The binder, a nanobody, covers a patch of loops and strands on the ferredoxin subunit of 3-phenylpropionate/cinnamic acid dioxygenase from Advenella kashmirensis. This surface combines several leucines, exposed backbone groups, a lysine and the C-terminal tail.

Target sequence: MLFACIVLPIHAAPLHIQNDVSACAAIQARAVSTQADLVLADIAIDSHKPVGDCGCLSALIQYHSEVSVGGSPQVLQSGLLAVKHSEEKRLVLATEPGLIADSPVSLRFSCAPPL

Starting binder sequence: QVQLQESGGGLVQAGGSLRLSCAASGNIFSEDMMGWYRQAPGKEREFVAGIIEDDFISYADSVKGRFTISRDNAKNTVYLQMNSLKPEDTAVYYCAVVPVGPTPRGGFYAYWGQGTQVTVSS

A model of the two together, with the target as the first chain:
């Protein structure tokens, strides 16, 4: 019995989640896609207590998308999120696919900086 | 585009209570954080309390159990009930609105009120 060899595109560099607020919120990657030259991540957030209980000095968290270039991390995108109970969010990882190429992408979530 | 007006500050003896109000005008979404910050003389401004929608709330450790934040989204108004006040709570209290969303240049900003003085005497 012969199975057809399907060559899948090597586009799905693993999206690594670094969650510095994991004591308050679970964060999981769902999908990575490209639309209109934006590289997008679908993530699920499940907050079980306020991020202030995890040492945050606000009710917000910050995210950064990063790639490694020559062994050095490069931040591509960042933003602020309201963290609520169970939500799906779509985040921009990069403003063009060439910024990622075949490199692994990290999304780092942390407390929003103080104002 | 967003204007904030605080009220309710004043002089109170230690152990007393005050209620601050902040009315906001302009385009504010329920997902944006409304909050209170304070600045004592010679100190940096610090977070006091923040609320998203009407029930996603964070407090600074120094005020937990004494202060209560609440928000009326229909009136774009945030409140801070301050109980068991201590002299260390003396500061100018600022209302803030912090928009959420992408910050591609790495910075984010808040809209601020002009502040209301709270003075707690011993």
């Amino acid at each position: 019995m012969l199975f057809a060899c399907i060559v899948l595109p090597i586009h799905a560099a693993p999206l690594h989640i670094q969650n510095d607020v994991s004591a308050c919120a679970a964060i999981q990657a769902r999908a990575v896609s490209t639309q209109a030259d934006l590289v997008l991540a679908d993530i699920a957030i499940d907050s079980h207590k306020p991020v202030g209980d995890c040492g945050c000095l606000s009710a917000l968290i910050q995210y950064h998308s990063e790639v490694s270039v020559g062994g050095s991390p490069q931040v591509l995108q960042s933003g602020l999120l309201a963290v609520k109970h169970s939500e799906e969010k779509r985040l921009v990882l990069a403003t063009e696919p060439g910024l990622i190429a075949d490199s692994p992408v990290s999304l780092r979530f942390s407390c929003a900086p103080p104002l | 585009q967003v204007q904030l007006q605080e009220s309710g500050g004043g002089l109170v003896q230690a152990g007393g209570s005050l209620r601050l109000s902040c009315a906001a005008s302009g385009n504010i979404f329920s997902e944006d954080m409304m909050g209170w910050y304070r600045q004592a003389p010679g100190k940096e401004r610090e977070f006091v309390a923040g609320i998203i929608e009407d029930d996603f709330i964070s407090y600074a450790d120094s005020v937990k159990g004494r202060f209560t934040i609440s928000r009326d989204n229909a009136k774009n108004t945030v409140y801070l009930q301050m109980n068991s006040l201590k002299p260390e709570d003396t500061a100018v209290y600022y209302c803030a609105v912090v928009p959420v969303g992408p910050t591609p240049r790495g910075g984010f900003y808040a809209y601020w009120g002009q502040g209301t003085q709270v003075t707690v005497s011993s």

All structures and effects on binding described here come from computation, not experiment. Residues are numbered sequentially along each chain, not by an antibody scheme. Each design is built on and compared with the template, the best binder up to that point.

## Design 1: M33N

Predicted binding deteriorates sharply after the CDR1 replacement M33N. The methionine lies against target S58, A59 and L60, whereas the asparagine variant cannot be placed reliably on the target. A shorter side chain may fail to reach this loop.

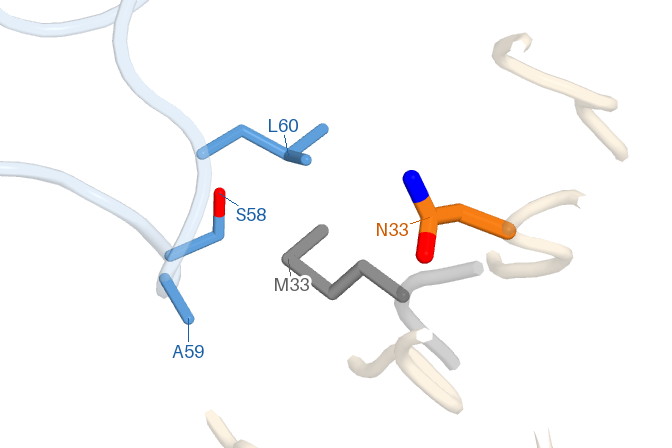
Binder replacement M33N beside target S58, A59 and L60, with the old side chain gray, the new one orange and target residues blue. Here and below, any dashes link polar atoms that lie close in one sampled model; the text counts only contacts that most of the models share.

## Design 2: S58N

S58N in CDR2 likely gives a poorer binder than the template. The binder's serine hydrogen-bonds to the backbone of target G52 and S58. Asparagine exchanges the G52 bond for one to target C56, and its extra bulk may suit this close approach less well.

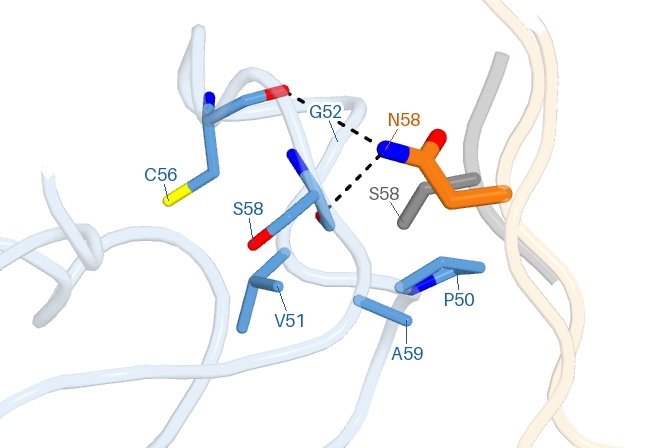
Binder S58N with target G52, C56, S58 and A59.

## Design 3: G106Y

Computed affinity following G106Y in CDR3 turns out much lower. The glycine only grazes target Q62 and S78, and tyrosine finds no lasting contact. Binder M33 and I52 both lose touch with target A59, suggesting that accommodating the ring disturbs the wider interface.

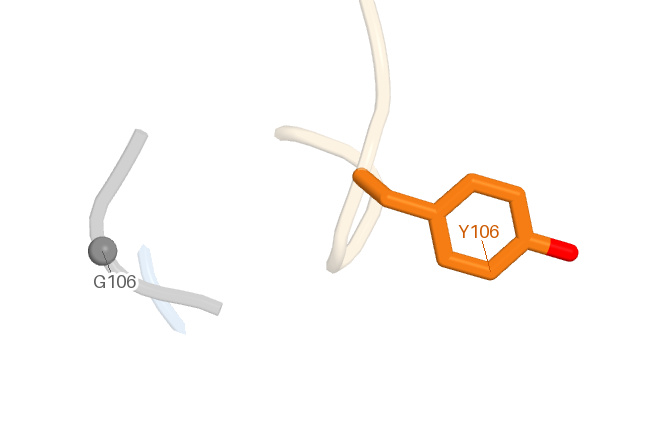
G106Y, with the old binder laid onto the new pose and no target residue near enough to draw.

## Design 4: T103N

The T103N mutant is expected to bind far less avidly than the template. This CDR3 threonine uses both backbone and hydroxyl to hydrogen-bond with target S78 and G79. Asparagine retains only the backbone pairing with S78, so its amide appears a poor substitute along this strand.

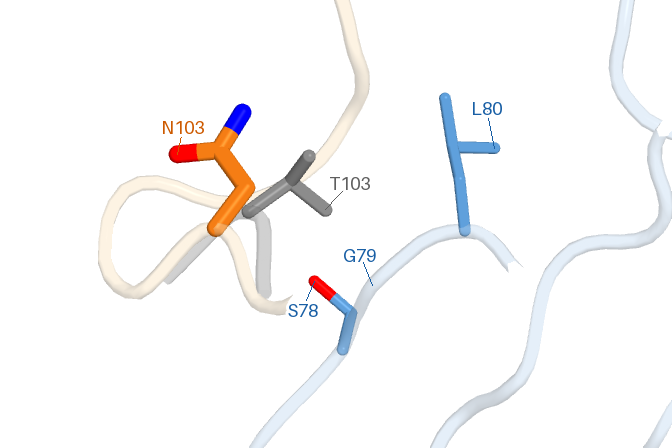
T103N beside target S78, G79 and L80.

## Design 5: I52V

I52V within CDR2 is predicted to favor binding. Isoleucine touches target A59, L60 and A82, while the smaller valine keeps only A82, so the contacts do not explain the gain. I52V is carried forward in the template.

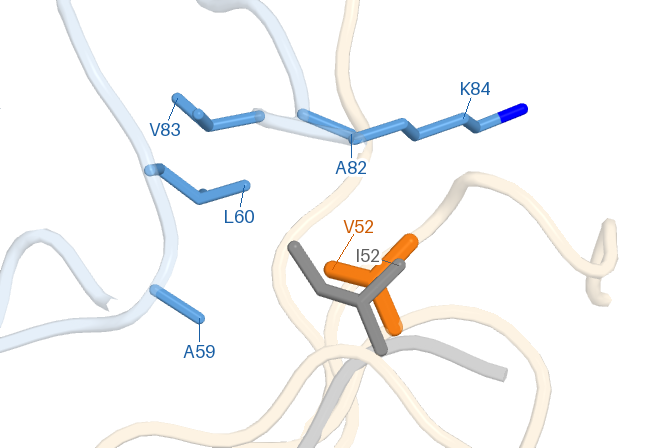
I52V with target A59, L60 and A82 to K84.

## Design 6: G101T

The modelled outcome for G101T, relative to the template, is a large loss. The CDR3 glycine forms a backbone hydrogen bond with target L80. Threonine makes no stable contact, and binder T103 loses bonds to target S78. A side chain here probably prevents the loop from lying along the strand.

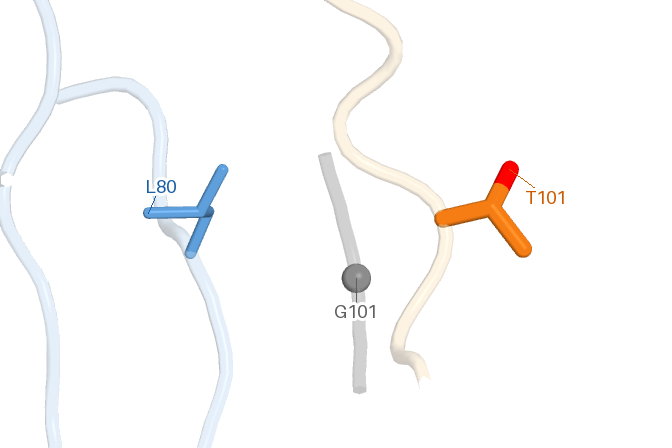
G101T near target L80.

## Design 7: F56L

Predicted binding remains comparable after F56L in CDR2. Phenylalanine rests on target K84 and H85, and leucine instead meets A82, V83 and K84, while binder D55 gains a salt bridge to that lysine. Either hydrophobic side chain seems adequate, and the template keeps F56.

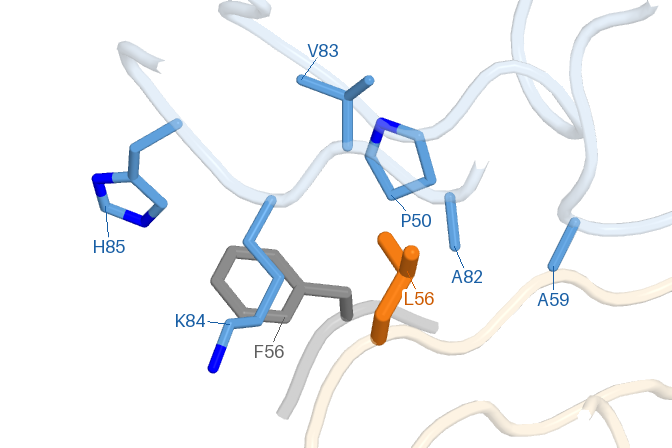
F56L beside target A82, V83, K84 and H85.

## Design 8: M33V and F108M

M33V with F108M likely gives a far poorer binder than the template. Valine retains target L60 but no longer reaches target S58 or A59. In CDR3, methionine preserves the phenylalanine's contacts with target L80, P113 and L115 and adds A112. Shortening residue 33 is a plausible cause, but the two effects are not separated.

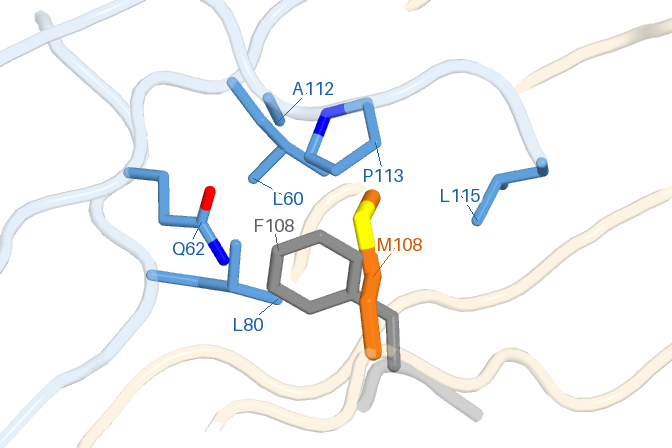
F108M among target L80, A112, P113 and L115.

## Design 9: G101L

Computed affinity following G101L turns out much lower. As with threonine, the backbone bond to target L80 disappears and binder T103 loses bonds to target S78. Polar and nonpolar replacements fare alike, which points to a need for glycine's small size or backbone freedom.

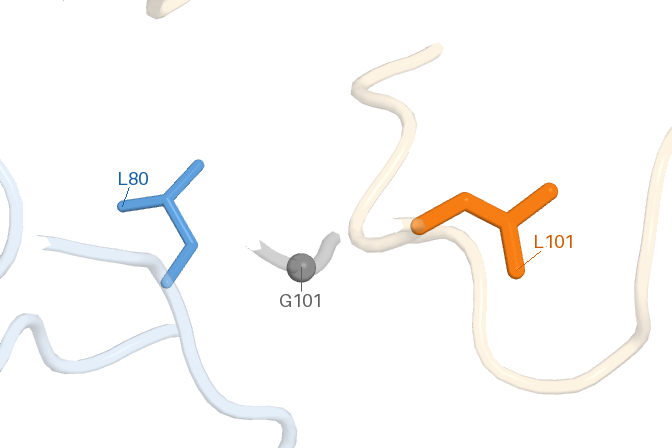
G101L near target L80.

## Design 10: M33E

The M33E mutant is expected to bind more avidly than the template. Glutamate keeps methionine's contact with target A59 and L60 and adds hydrogen bonds to target S58 and the A59 backbone. Elsewhere, binder Y37 gains a bond to the backbone of target L115, while binder K64 loses its salt bridge to target D53. Unlike asparagine or valine, glutamate apparently combines sufficient reach with a well-placed acceptor. M33E joins the template.

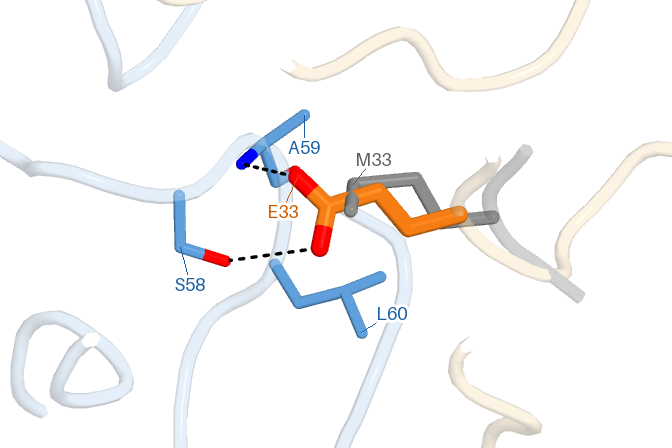
M33E beside target S58, A59 and L60.

## Design 11: F108D

F108D within CDR3 has a neutral influence on predicted binding. Aspartate gives up the ring's contacts with target L80, P113 and L115, and binder T103 loses part of its hydrogen bonding. The contacts do not explain why this is tolerated. The template retains F108.

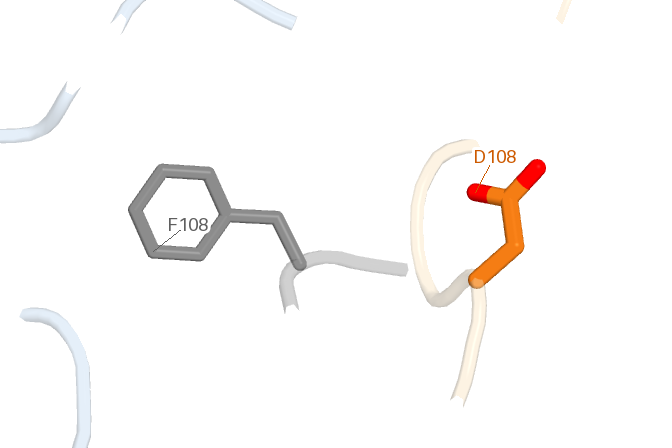
F108D, with the old binder laid onto the new pose and no target residue near enough to draw.

## Design 12: V52I and E53A

The modelled outcome for V52I with E53A is a loss against the template. Isoleucine touches target A59 and A82 where valine touches A59 and L60, and alanine removes the salt bridge from binder E53 to target K84. Both the lost charge pair and the reversal of I52V may contribute.

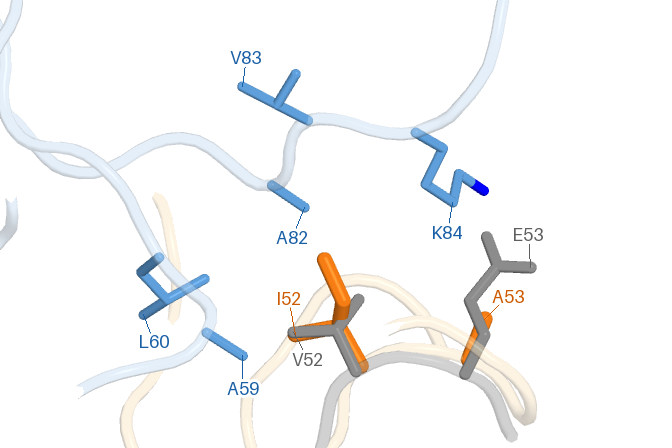
V52I and E53A with target A59, L60, A82 and K84.

## Design 13: S58H

Predicted binding deteriorates greatly after S58H. In this template, the serine bonds to the backbone of target C56 and S58. Histidine leans against target G52 and S58 without those bonds, and binder E31 loses its salt bridge to target K84. The ring is probably too bulky for the site.

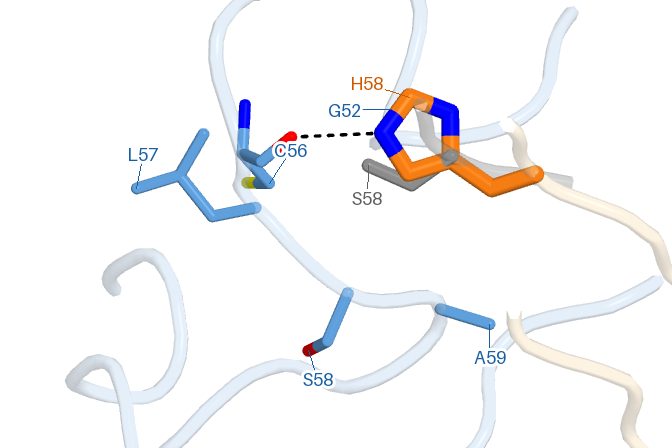
Binder S58H with target G52 and C56 to A59.

## Design 14: E31D and P99F

E31D with P99F likely gives a better binder than the template. In CDR1, aspartate keeps glutamate's contact with target A82 and its salt bridge to K84. In CDR3, phenylalanine, like proline, only brushes target L80. Binder E33 loses its bond to target S58. These contacts do not account for the gain, and neither replacement can be credited alone. Both enter the template.

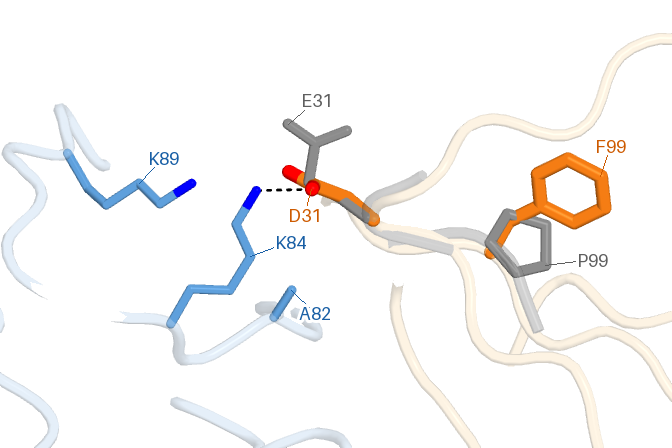
E31D and P99F with target A82, K84 and K89.

## Design 15: S58F and T103S

Computed affinity following S58F and T103S turns out much lower. Phenylalanine spreads over target P50 to G52, S58 and A59, but forfeits the serine's hydrogen bonds. At binder position 103, serine keeps the bonds from its own backbone to target S78 but loses threonine's side-chain bonds and contact with target G79. Either replacement could underlie the drop.

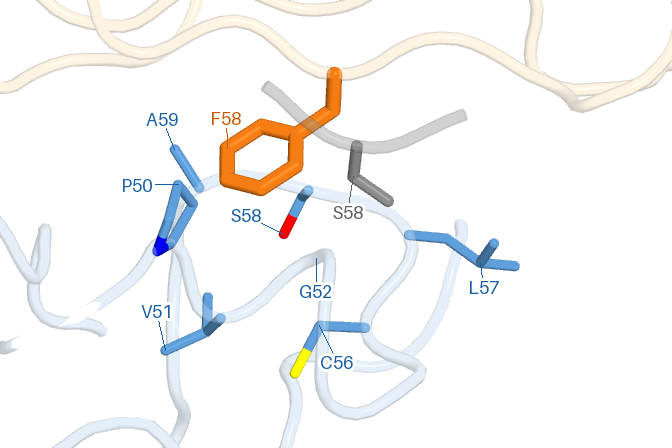
Binder S58F with target P50 to G52 and C56 to A59.

## Design 16: G50Y

The G50Y mutant is expected to bind far less avidly than the template. This CDR2 glycine scarcely meets target A59. Tyrosine contacts target P50, G52, S58 and A59 and bonds to the backbone of V51 and G52. However, the binder shifts, parting its D31 from target A82 and its E33 from target L60. Making room for the ring seems to cost more than the new contacts return.

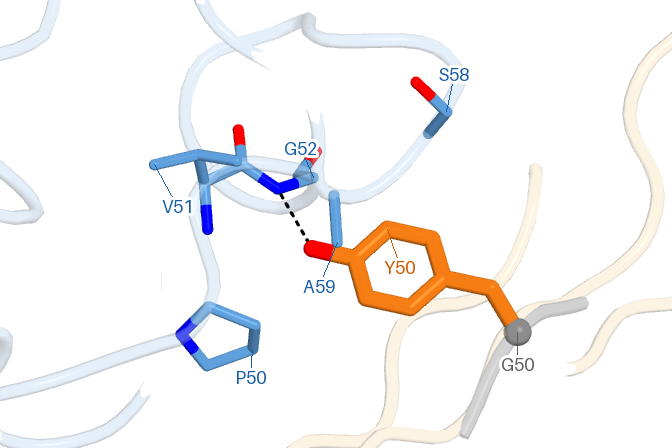
G50Y with target P50 to G52, S58 and A59, the old binder laid onto the new pose.

## The final binder and the target's preferences

Design 14 is the best overall, carrying E31D, M33E, I52V and P99F. It is predicted to bind far better than the starting binder, and its interface is modelled with confidence.

Final binder sequence: QVQLQESGGGLVQAGGSLRLSCAASGNIFSDDEMGWYRQAPGKEREFVAGIVEDDFISYADSVKGRFTISRDNAKNTVYLQMNSLKPEDTAVYYCAVVFVGPTPRGGFYAYWGQGTQVTVSS

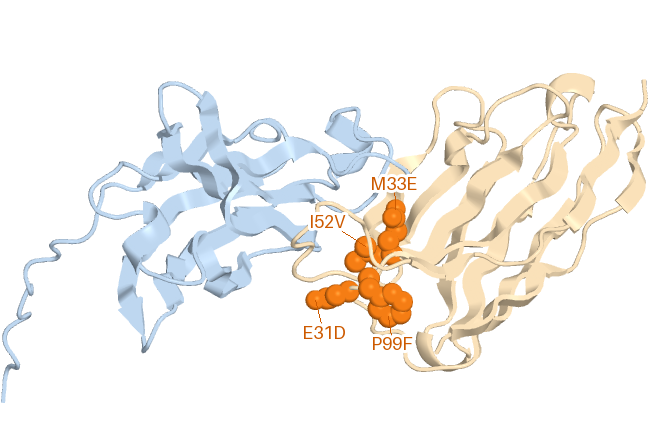
The final complex, with the target pale blue, the binder pale orange and side chains that differ from the start as orange spheres.

The predictions favor a binder that hydrogen-bonds closely to the target's backbone. Along the target strand from S78 to L80, they favor glycine at binder position 101 and threonine at 103. At the target loop from C56 to L60, they favor a small serine at binder position 58 and a long, hydrogen-bonding glutamate at 33, with valine preferred to isoleucine at 52.

Acidic binder residues 31 and 53 pair with target K84, although neither charge is tested alone, and binder position 56 accepts phenylalanine or leucine. Binder Y37, F47, A110 and W112 cover the target's tail but are never varied, while F108 tolerates aspartate. Binder F99 is supported only together with D31.

The predictions argue against short side chains at binder position 33, larger ones at 58, any replacement of G101, and bulky rings in place of G50 or G106. Added contact is not favored when it displaces the existing hydrogen bonds or shifts the binder on this surface.